# Side-chain requirements for an antibody Fv against a ribulose-5-phosphate 4-epimerase

The target is ribulose-5-phosphate 4-epimerase from Gammaproteobacteria, possibly a single domain of it.

Target sequence: MTEQQLREEMVQIGASLFSRGYATGSAGNLSLLLPDGNLLATPTGACLGELQAQRLSVVTLQGEWISGDKPSKEVTFHRAVYLHNPACKAIVTCTATI

Starting Fv, with the heavy chain (HC) and light chain (LC) each numbered sequentially: VH: QVQLQESGPGLVKPSETLSLTCTVSGGSISADIYFWGWIRQPPGKGLEWIGSILFGGTTTYNPSLKSRVTISVDTSKNQFSLKMNSMTAADTAVYYCARRQGDEDEDGDIWVPTAFAYWGQGTLVTVSS VL: QSALTQPPSVSGAPGQRVAISCTGSSAYNGYNINVHWYQQLPRTAPKLLIYGNDDRPSGVPDRFSGSQSGTSASLVITGLQPEDEADYFCQSYDYRLGNRVFGTGTKVTVL

Co-folded model of the target and the binder:
Amino acid sequence: MTEQQLREEMVQIGASLFSRGYATGSAGNLSLLLPDGNLLATPTGACLGELQAQRLSVVTLQGEWISGDKPSKEVTFHRAVYLHNPACKAIVTCTATI
Amino acid sequence: QVQLQESGPGLVKPSETLSLTCTVSGGSISADIYFWGWIRQPPGKGLEWIGSILFGGTTTYNPSLKSRVTISVDTSKNQFSLKMNSMTAADTAVYYCARRQGDEDEDGDIWVPTAFAYWGQGTLVTVSS
Amino acid sequence: QSALTQPPSVSGAPGQRVAISCTGSSAYNGYNINVHWYQQLPRTAPKLLIYGNDDRPSGVPDRFSGSQSGTSASLVITGLQPEDEADYFCQSYDYRLGNRVFGTGTKVTVL
């Protein structure tokens, strides 16, 4: 998949989670591993229902923010998961709902 | 306040190895999220990033220098070091140690951009016979 | 390898606006890549002025601003003051080589 396709997929997944009530307001975050080994992540304070593909955050696995809006605080945890789990390609963090 | 100070020889002979040390005060080099780096500036010229090290020994280097550069950390002395082999006249420069920007946002998150916020005073290294 | 090109010098009178361009960085697969700016006074270490395109560290006056579009970035100084006379460098990340690349530098002269 191209990076543009992956960004559009993250926008679609975020919107789906938001519409289904798995994330509300600015709660929840997503990341996925790009083909170049960097992370695509939702920005800090972003509403998952209102993600913009061109504003998504890019962070190196070394933790360097290189593109887009400032990343979610959970990206530090996501990086640790990707580094220790080579098969992991995406992470979703949601708030529990009743 | 974090403060950084470079130390080492001001003169190196061609083909010899440069060894520089950066002493960190007002903060701990063991912080997980901060990268510590070396940047140089030839007299009257621009800046060149040499490399960076995260406290646990993870390193990244300028690809053009990688074959002759080693950066290491000594947590017991709160220091990190630069070793550069095979010095030439082209390596004459002011050498800076620096810490990358680590910003805490409204929720207490810290993330590390590729910018350097804290710099040492710099030390001139001249490569001459 | 990849150079960030800046004008060698710009000048302005006190109170005027000057702008410094930074061009030649690779975009991240067609997206903006972050640009940082440093001020360097004579015989001193660089000081971080702008990071992440438009963020100012604490203590940097709001007359300094940054912006970025495509592979070009700009630092703007409004209300130019004599103490702004310095060298200014941009910096970006070359994701293909894993390199942190500085611009060629711009000397700002206050007339």
């Amino acid at each position: 998949m191209t990076e543009q396709q992956l960004r559009e997929e993250m926008v679609q997944i975020g919107a789906s989670l938001f519409s289904r009530g798995y994330a509300t307001g600015s709660a929840g975050n997503l990341s996925l591993l790009l083909p170049d080994g960097n992370l695509l992540a939702t920005p800090t304070g972003a509403c998952l229902g209102e993600l913009q593909a061109q504003r998504l955050s890019v962070v190196t696995l070394q933790g360097e923010w290189i593109s887009g809006d400032k990343p979610s605080k959970e990206v530090t945890f996501h990086r640790a998961v990707y580094l220790h789990n080579p098969a992991c390609k995406a992470i979703v963090t949601c708030t529990a709902t009743i | 306040q974090v403060q950084l100070q470079e130390s080492g020889p001001g003169l190196v002979k061609p083909s010899e190895t440069l060894s520089l040390t950066c002493t960190v005060s007002g903060g701990s080099i063991s912080a997980d999220i901060y990268f510590w780096g070396w940047i140089r500036q030839p007299p009257g010229k621009g800046l060149e990033w040499i490399g960076s090290i995260l406290f646990g020994g993870t390193t990244t280097y300028n690809p053009s220098l990688k074959s002759r550069v080693t950066i290491s950390v000594d947590t017991s002395k709160n220091q990190f070091s630069l070793k550069m082999n095979s010095m030439t006249a082209a390596d004459t420069a002011v050498y800076y140690c620096a810490r990358r920007q680590g910003d805490e946002d409204e929720d207490g998150d810290i993330w590390v951009p590729t910018a350097f916020a804290y710099w040492g005073q710099g030390t001139l290294v001249t490569v001459s016979s | 390898q990849s150079a960030l090109t800046q004008p060698p010098s710009v000048s302005g009178a006190p109170g005027q606006r000057v702008a410094i361009s930074c061009t030649g960085s690779s975009a991240y697969n067609g997206y903006n890549i972050n640009v940082h700016w440093y001020q360097q006074l004579p015989r001193t270490a660089p000081k971080l002025l702008i990071y992440g395109n438009d963020d100012r560290p604490s203590g940097v006056p709001d007359r300094f601003s940054g912006s970025q579009s495509g592979t070009s970035a700009s630092l703007v100084i409004t209300g130019l003051q004599p103490e702004d006379e310095a060298d200014y460098f941009c910096q970006s990340y070359d994701y293909r080589l894993g390199n942190r690349v500085f611009g060629t530098g711009t000397k700002v002269t206050v007339l």

All structures, and the effect of each change on binding, are computed predictions rather than measurements.

## The first loop of each chain

The first mutant, LC Tyr28Ser/Tyr31Ile/Ile33Arg, has a much lower predicted affinity than the starting design, which remains the template. In this CDR-L1 loop, Tyr28 lies against target Glu3, Leu34, Asp36, Val58 and Ile66 and hydrogen-bonds to Asp36, while Tyr31 hydrogen-bonds to target Gln4 and rests on Arg7 and Gln54. Serine holds no stable contact, isoleucine only grazes target Ser67, and position 33 stays peripheral. The pose shifts, and the links from LC Asn29 to target Glu3 and from LC Asp55 to target Lys70 break. Removing both rings at once may leave the loop poorly anchored, although the changes cannot be separated.

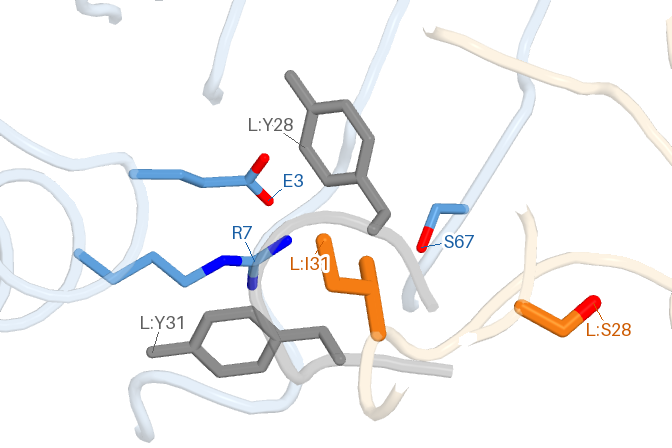
LC Tyr28Ser/Tyr31Ile near target Glu3, Arg7 and Ser67, with the old binder laid onto the new pose; old side chains are gray, new ones orange and target residues blue. In every panel, a dashed line is a polar contact in that particular model; the discussion ignores those that don't recur across predictions.

HC Phe35Ile, in CDR-H1, is expected to enhance affinity and becomes the template. Both residues pack against target Gln62, and the mutant adds a distant contact between LC Tyr28 and target Ser67. A smaller, branched side chain may sit more comfortably against this target loop, but the contacts give no clear explanation.

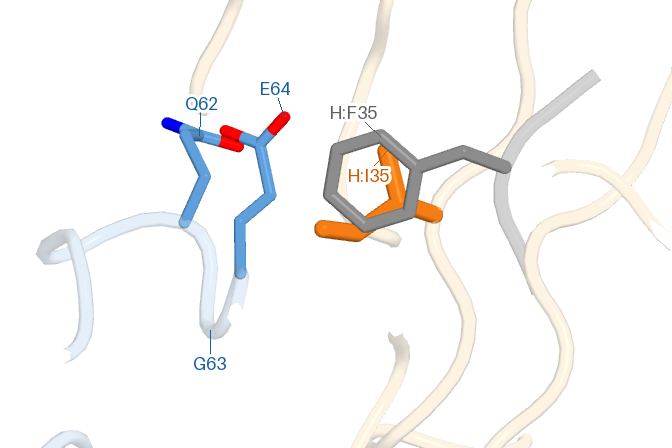
HC Phe35Ile beside target Gln62, Gly63 and Glu64.

## CDR-L3, CDR-H3 and the charged surface

With LC Ile33Phe/Tyr93Gln/Arg100Leu, the Fv is far less likely to bind, by the model, and the changes are discarded. In the template, Ile33 of CDR-L1 only brushes target Ile66, whereas in CDR-L3 Tyr93 covers target Thr60 and Ile66 and Arg100 forms a salt bridge with target Glu64. The mutant cannot be placed reliably on the target, so its contacts are unknown. Losing an aromatic surface and a charge pair together is a plausible cause.

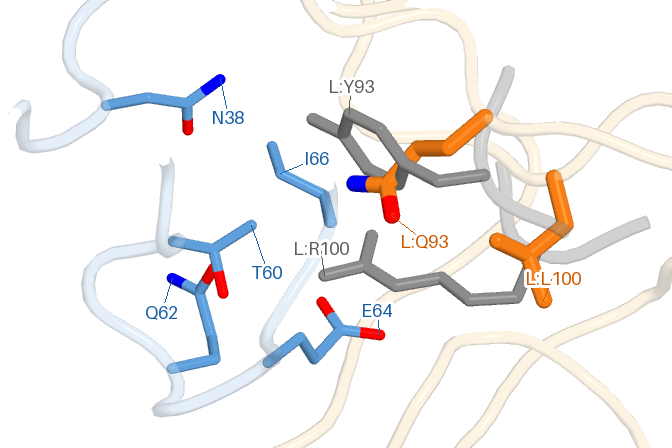
LC Tyr93Gln/Arg100Leu with target Asn38, Thr60, Gln62, Glu64 and Ile66.

HC Asp105Met comes out behind the template in the prediction. This CDR-H3 aspartate is just within reach of target Lys73, and methionine finds no lasting partner. HC Arg100 gains a hydrogen bond to the target Gly63 backbone, but LC Asp55 loses its salt bridge to target Lys70. Even a loosely held carboxylate may be useful near a lysine, since electrostatic attraction does not require close packing.

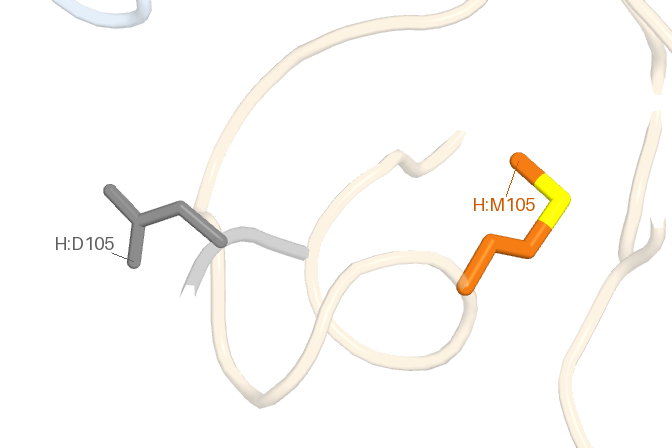
HC Asp105Met, with the old binder laid onto the new pose and no target residue close enough to draw.

Combining HC Asp105Asn with LC His36Asn/Arg100Ile is also expected to reduce affinity. Asn105 loses the marginal contact with target Lys73, LC position 36 has no persistent contact in either form, and Ile100 gives up the salt bridge to target Glu64. LC Asn34 also loses its hydrogen bond to the target Trp65 backbone. Neutralizing both charged residues could account for the decline, though their shares are unknown.

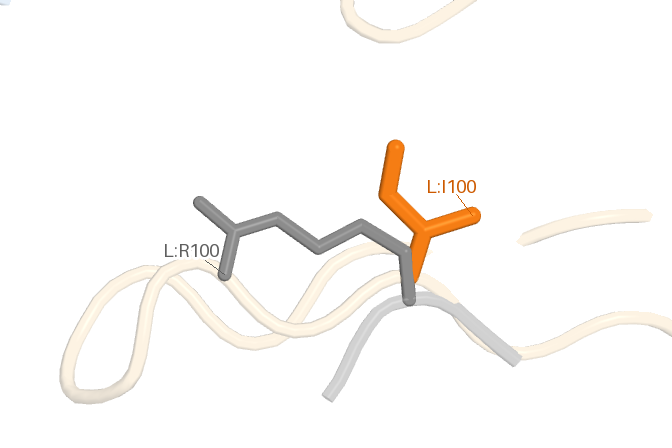
LC Arg100Ile, with the old binder laid onto the new pose and no target residue near enough to show.

## Contacts along the Gln62–Gly68 segment and its flanks

For HC Asp105Glu with LC Asn32Val/Asn34Ile, predicted affinity is lower, and the template stands. Glutamate keeps the charge yet drifts from target Lys73, so charge alone does not preserve that contact. Val32 retains the backbone hydrogen bond to target Ser67. Ile34 packs on target Trp65, Ile66 and Ser67, but lacks both the asparagine's bond to the Trp65 backbone and its main-chain pairing with Ile66. Branching at the β-carbon may disturb that pairing, although the other changes could also contribute.

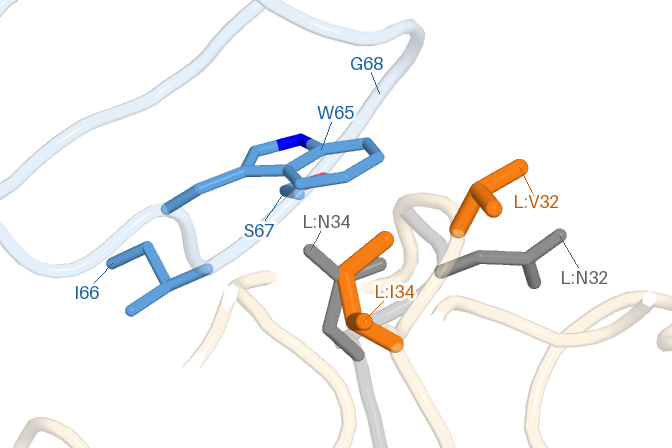
LC Asn34Ile/Asn32Val alongside target Trp65, Ile66, Ser67 and Gly68.

LC Tyr31Phe leaves predicted affinity essentially unchanged and is not adopted. Phenylalanine rests on target Arg7 and Gln54 just as tyrosine does in the template. The ring evidently suffices for this packing, and the hydroxyl appears dispensable.

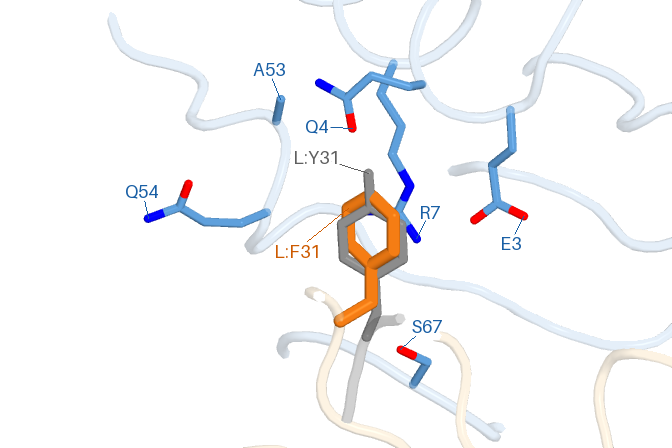
LC Tyr31Phe among target Glu3, Gln4, Arg7, Ala53, Gln54 and Ser67.

The mutant HC Ile33Leu/Thr58Gln with LC Arg100His is less likely than the template to bind, by the model. The HC changes remove only glancing contacts, those of Ile33 with target Thr76 and Arg79 and of Thr58 with target Gln62. Histidine, shorter than arginine and mostly uncharged at neutral pH, scarcely reaches target Glu64. The missing salt bridge is the most obvious loss, though it is not tested alone.

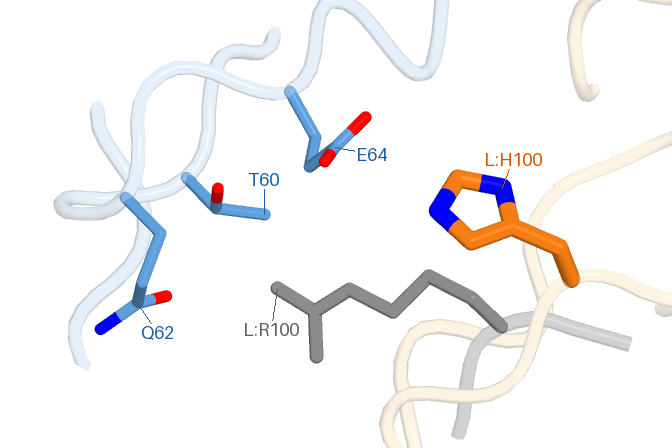
LC Arg100His near target Thr60, Gln62 and Glu64.

LC Tyr28Leu comes out level in the prediction, so the template keeps its tyrosine. That residue packs on target Glu3, Leu34, Val58, Ile66 and Ser67 and hydrogen-bonds to Asp36 and Asn38, whereas leucine makes no consistent contact. Neighboring residues appear to compensate: LC Asn32 trades its bond to target Ser67 for main-chain pairing with Gly68, and LC Ile33 and Tyr95 engage Ser67. A residue with extensive contacts can thus be replaceable, and loss of this ring alone is unlikely to explain the first mutant.

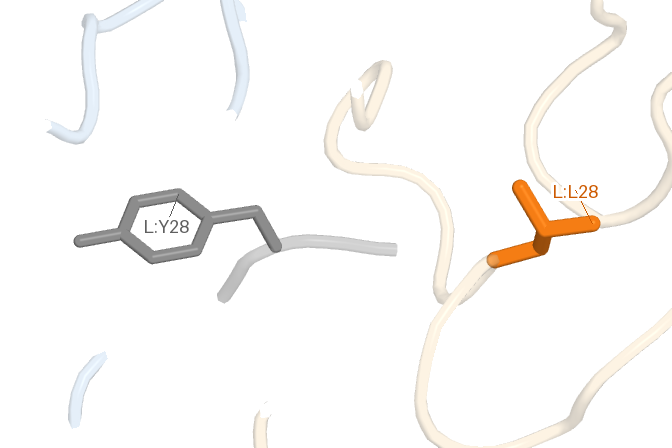
LC Tyr28Leu, with the old binder laid onto the new pose and no target residue within drawing range.

LC Asn29Gly/Gly52Leu/Arg100Met falls behind in the prediction and is set aside. Glycine removes the hydrogen bond and packing between Asn29 and target Glu3. Leu52, in CDR-L2, packs on target Trp65, which glycine only skirted, but LC Asn34 stops doing so. Met100 lies against target Glu64 without offering it a countercharge. Nonpolar contact seems a poor exchange here for the polar interactions with these glutamates.

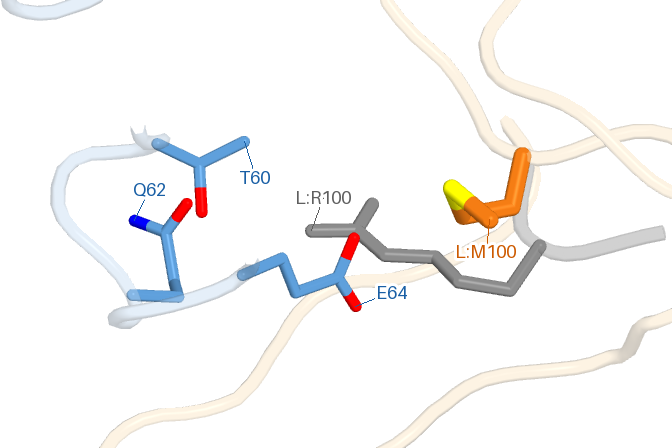
LC Arg100Met beside target Thr60, Gln62 and Glu64.

HC Thr59Pro/Pro113Phe with LC Asn34Leu is expected to enhance affinity greatly, and this mutant becomes the template. Position 59, in CDR-H2, remains at the fringe of target Gln62. In CDR-H3, Phe113 packs on target Trp65, whereas proline only skimmed Gly63, Glu64 and Trp65. Leu34 gives up the hydrogen bond to the Trp65 backbone but still packs on Trp65 and Ile66 and, unlike the earlier isoleucine, keeps the main-chain pairing with Ile66. HC Trp111 gains contact with target Ser72, while LC Tyr28 withdraws from target Val58, Ile66 and Ser67. Fuller hydrophobic burial of Trp65 is a reasonable explanation, but no single change can be credited.

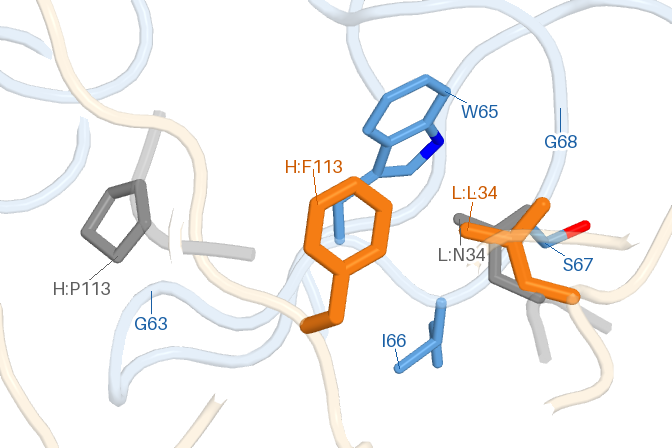
LC Asn34Leu and HC Pro113Phe with target Gly63, Trp65, Ile66, Ser67 and Gly68.

## Around Trp65 and Ile66, and out to Glu3

LC Tyr95Ser makes no appreciable difference to predicted affinity and is not carried forward. The CDR-L3 tyrosine packs on target Ile66, and serine loses that contact. Elsewhere, HC Asp109 gains a salt bridge to target Lys73, which may offset the loss. Alternatively, the ring may add little where LC Leu34 already covers Ile66.

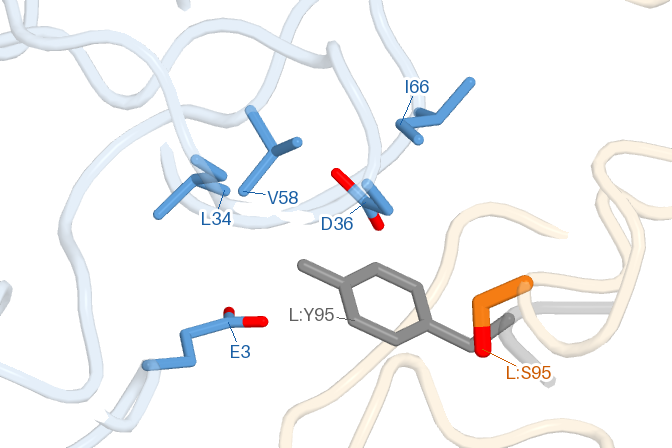
LC Tyr95Ser with target Glu3, Leu34, Asp36, Val58 and Ile66.

With LC Asn29Arg, the Fv is about as likely to bind as before, by the model, and the template is retained. Asn29 now sits at the edge of target Glu3, and arginine engages it no more closely. An opposite charge at the rim does not necessarily produce a salt bridge.

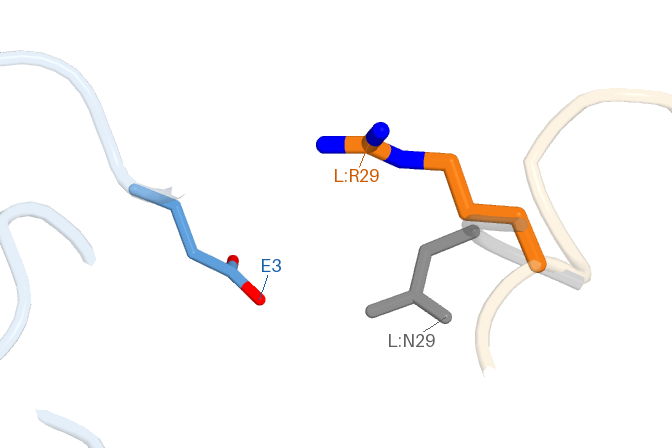
LC Asn29Arg near target Glu3.

Predicted affinity drops with LC Leu34Gly, so leucine stays. Glycine loses both the packing on target Trp65 and Ile66 and the main-chain hydrogen bond, leaving only a faint contact with Ile66. This isolated change supports a role for the side chain, probably in covering hydrophobic surface and steadying the backbone. It does not show how much leucine adds over asparagine.

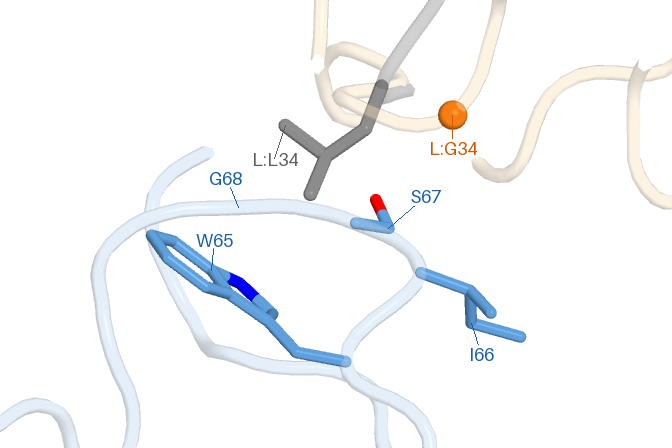
LC Leu34Gly beside target Trp65, Ile66, Ser67 and Gly68.

HC Thr114Pro is expected to reduce affinity relative to the template. Threonine packs on target Glu64, proline reaches both Glu64 and Ile66, and HC Trp111 gains contact with target Val75. These added contacts do not explain the result. Proline may constrain CDR-H3 unfavorably near HC Val112, whose backbone pairs with target Trp65.

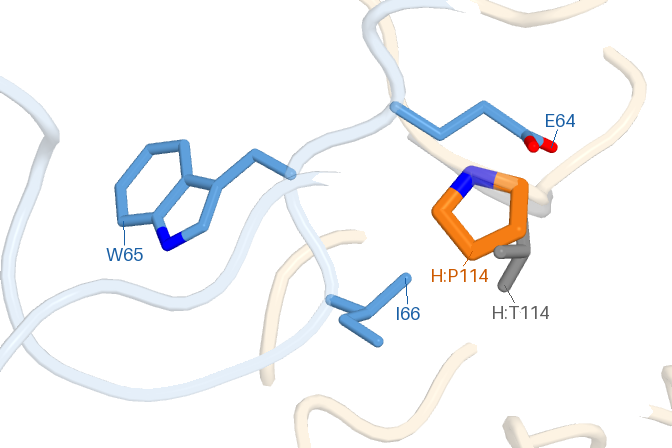
HC Thr114Pro against target Glu64, Trp65 and Ile66.

## The interface as a whole

The best design carries HC Phe35Ile/Thr59Pro/Pro113Phe and LC Asn34Leu. It comes out far ahead of the starting Fv in the prediction, and its interface is modelled with confidence.

Its sequence is: VH: QVQLQESGPGLVKPSETLSLTCTVSGGSISADIYIWGWIRQPPGKGLEWIGSILFGGTPTYNPSLKSRVTISVDTSKNQFSLKMNSMTAADTAVYYCARRQGDEDEDGDIWVFTAFAYWGQGTLVTVSS VL: QSALTQPPSVSGAPGQRVAISCTGSSAYNGYNILVHWYQQLPRTAPKLLIYGNDDRPSGVPDRFSGSQSGTSASLVITGLQPEDEADYFCQSYDYRLGNRVFGTGTKVTVL

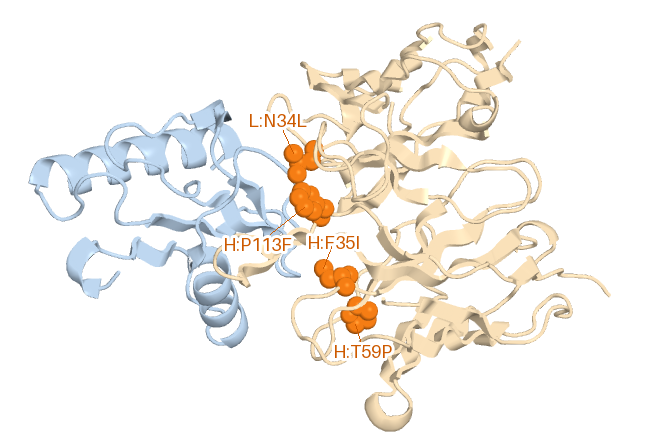
The whole final complex, with the target in pale blue, the binder in pale orange and side chains that differ from the start as orange spheres.

The predictions favor a binder that pairs its backbone with target Trp65 and Ile66, through HC Val112 and LC Leu34, and covers their side chains with hydrophobic groups. An aromatic residue at HC 113 and leucine at LC 34 serve this purpose together, with LC Tyr93 also on Ile66 and HC Trp111 spanning target Lys70 to Lys73. Beside target Gln62, isoleucine is preferred to phenylalanine at HC 35.

Complementary charges surround this core. Arg100 of each chain pairs with target Glu64, and HC Asp105 and Asp107 pair with target Lys73 in the final model. Every mutant replacing LC Arg100 or HC Asp105 has lower predicted affinity, although only Asp105Met is tested alone. The rim is more tolerant, accepting LC Tyr28Leu, Asn29Arg, Tyr31Phe or Tyr95Ser individually without predicted gain or loss. The predictions argue against glycine at LC 34, proline at HC 114, and combined changes that strip both CDR-L1 tyrosines or remove LC Tyr93 together with LC Arg100.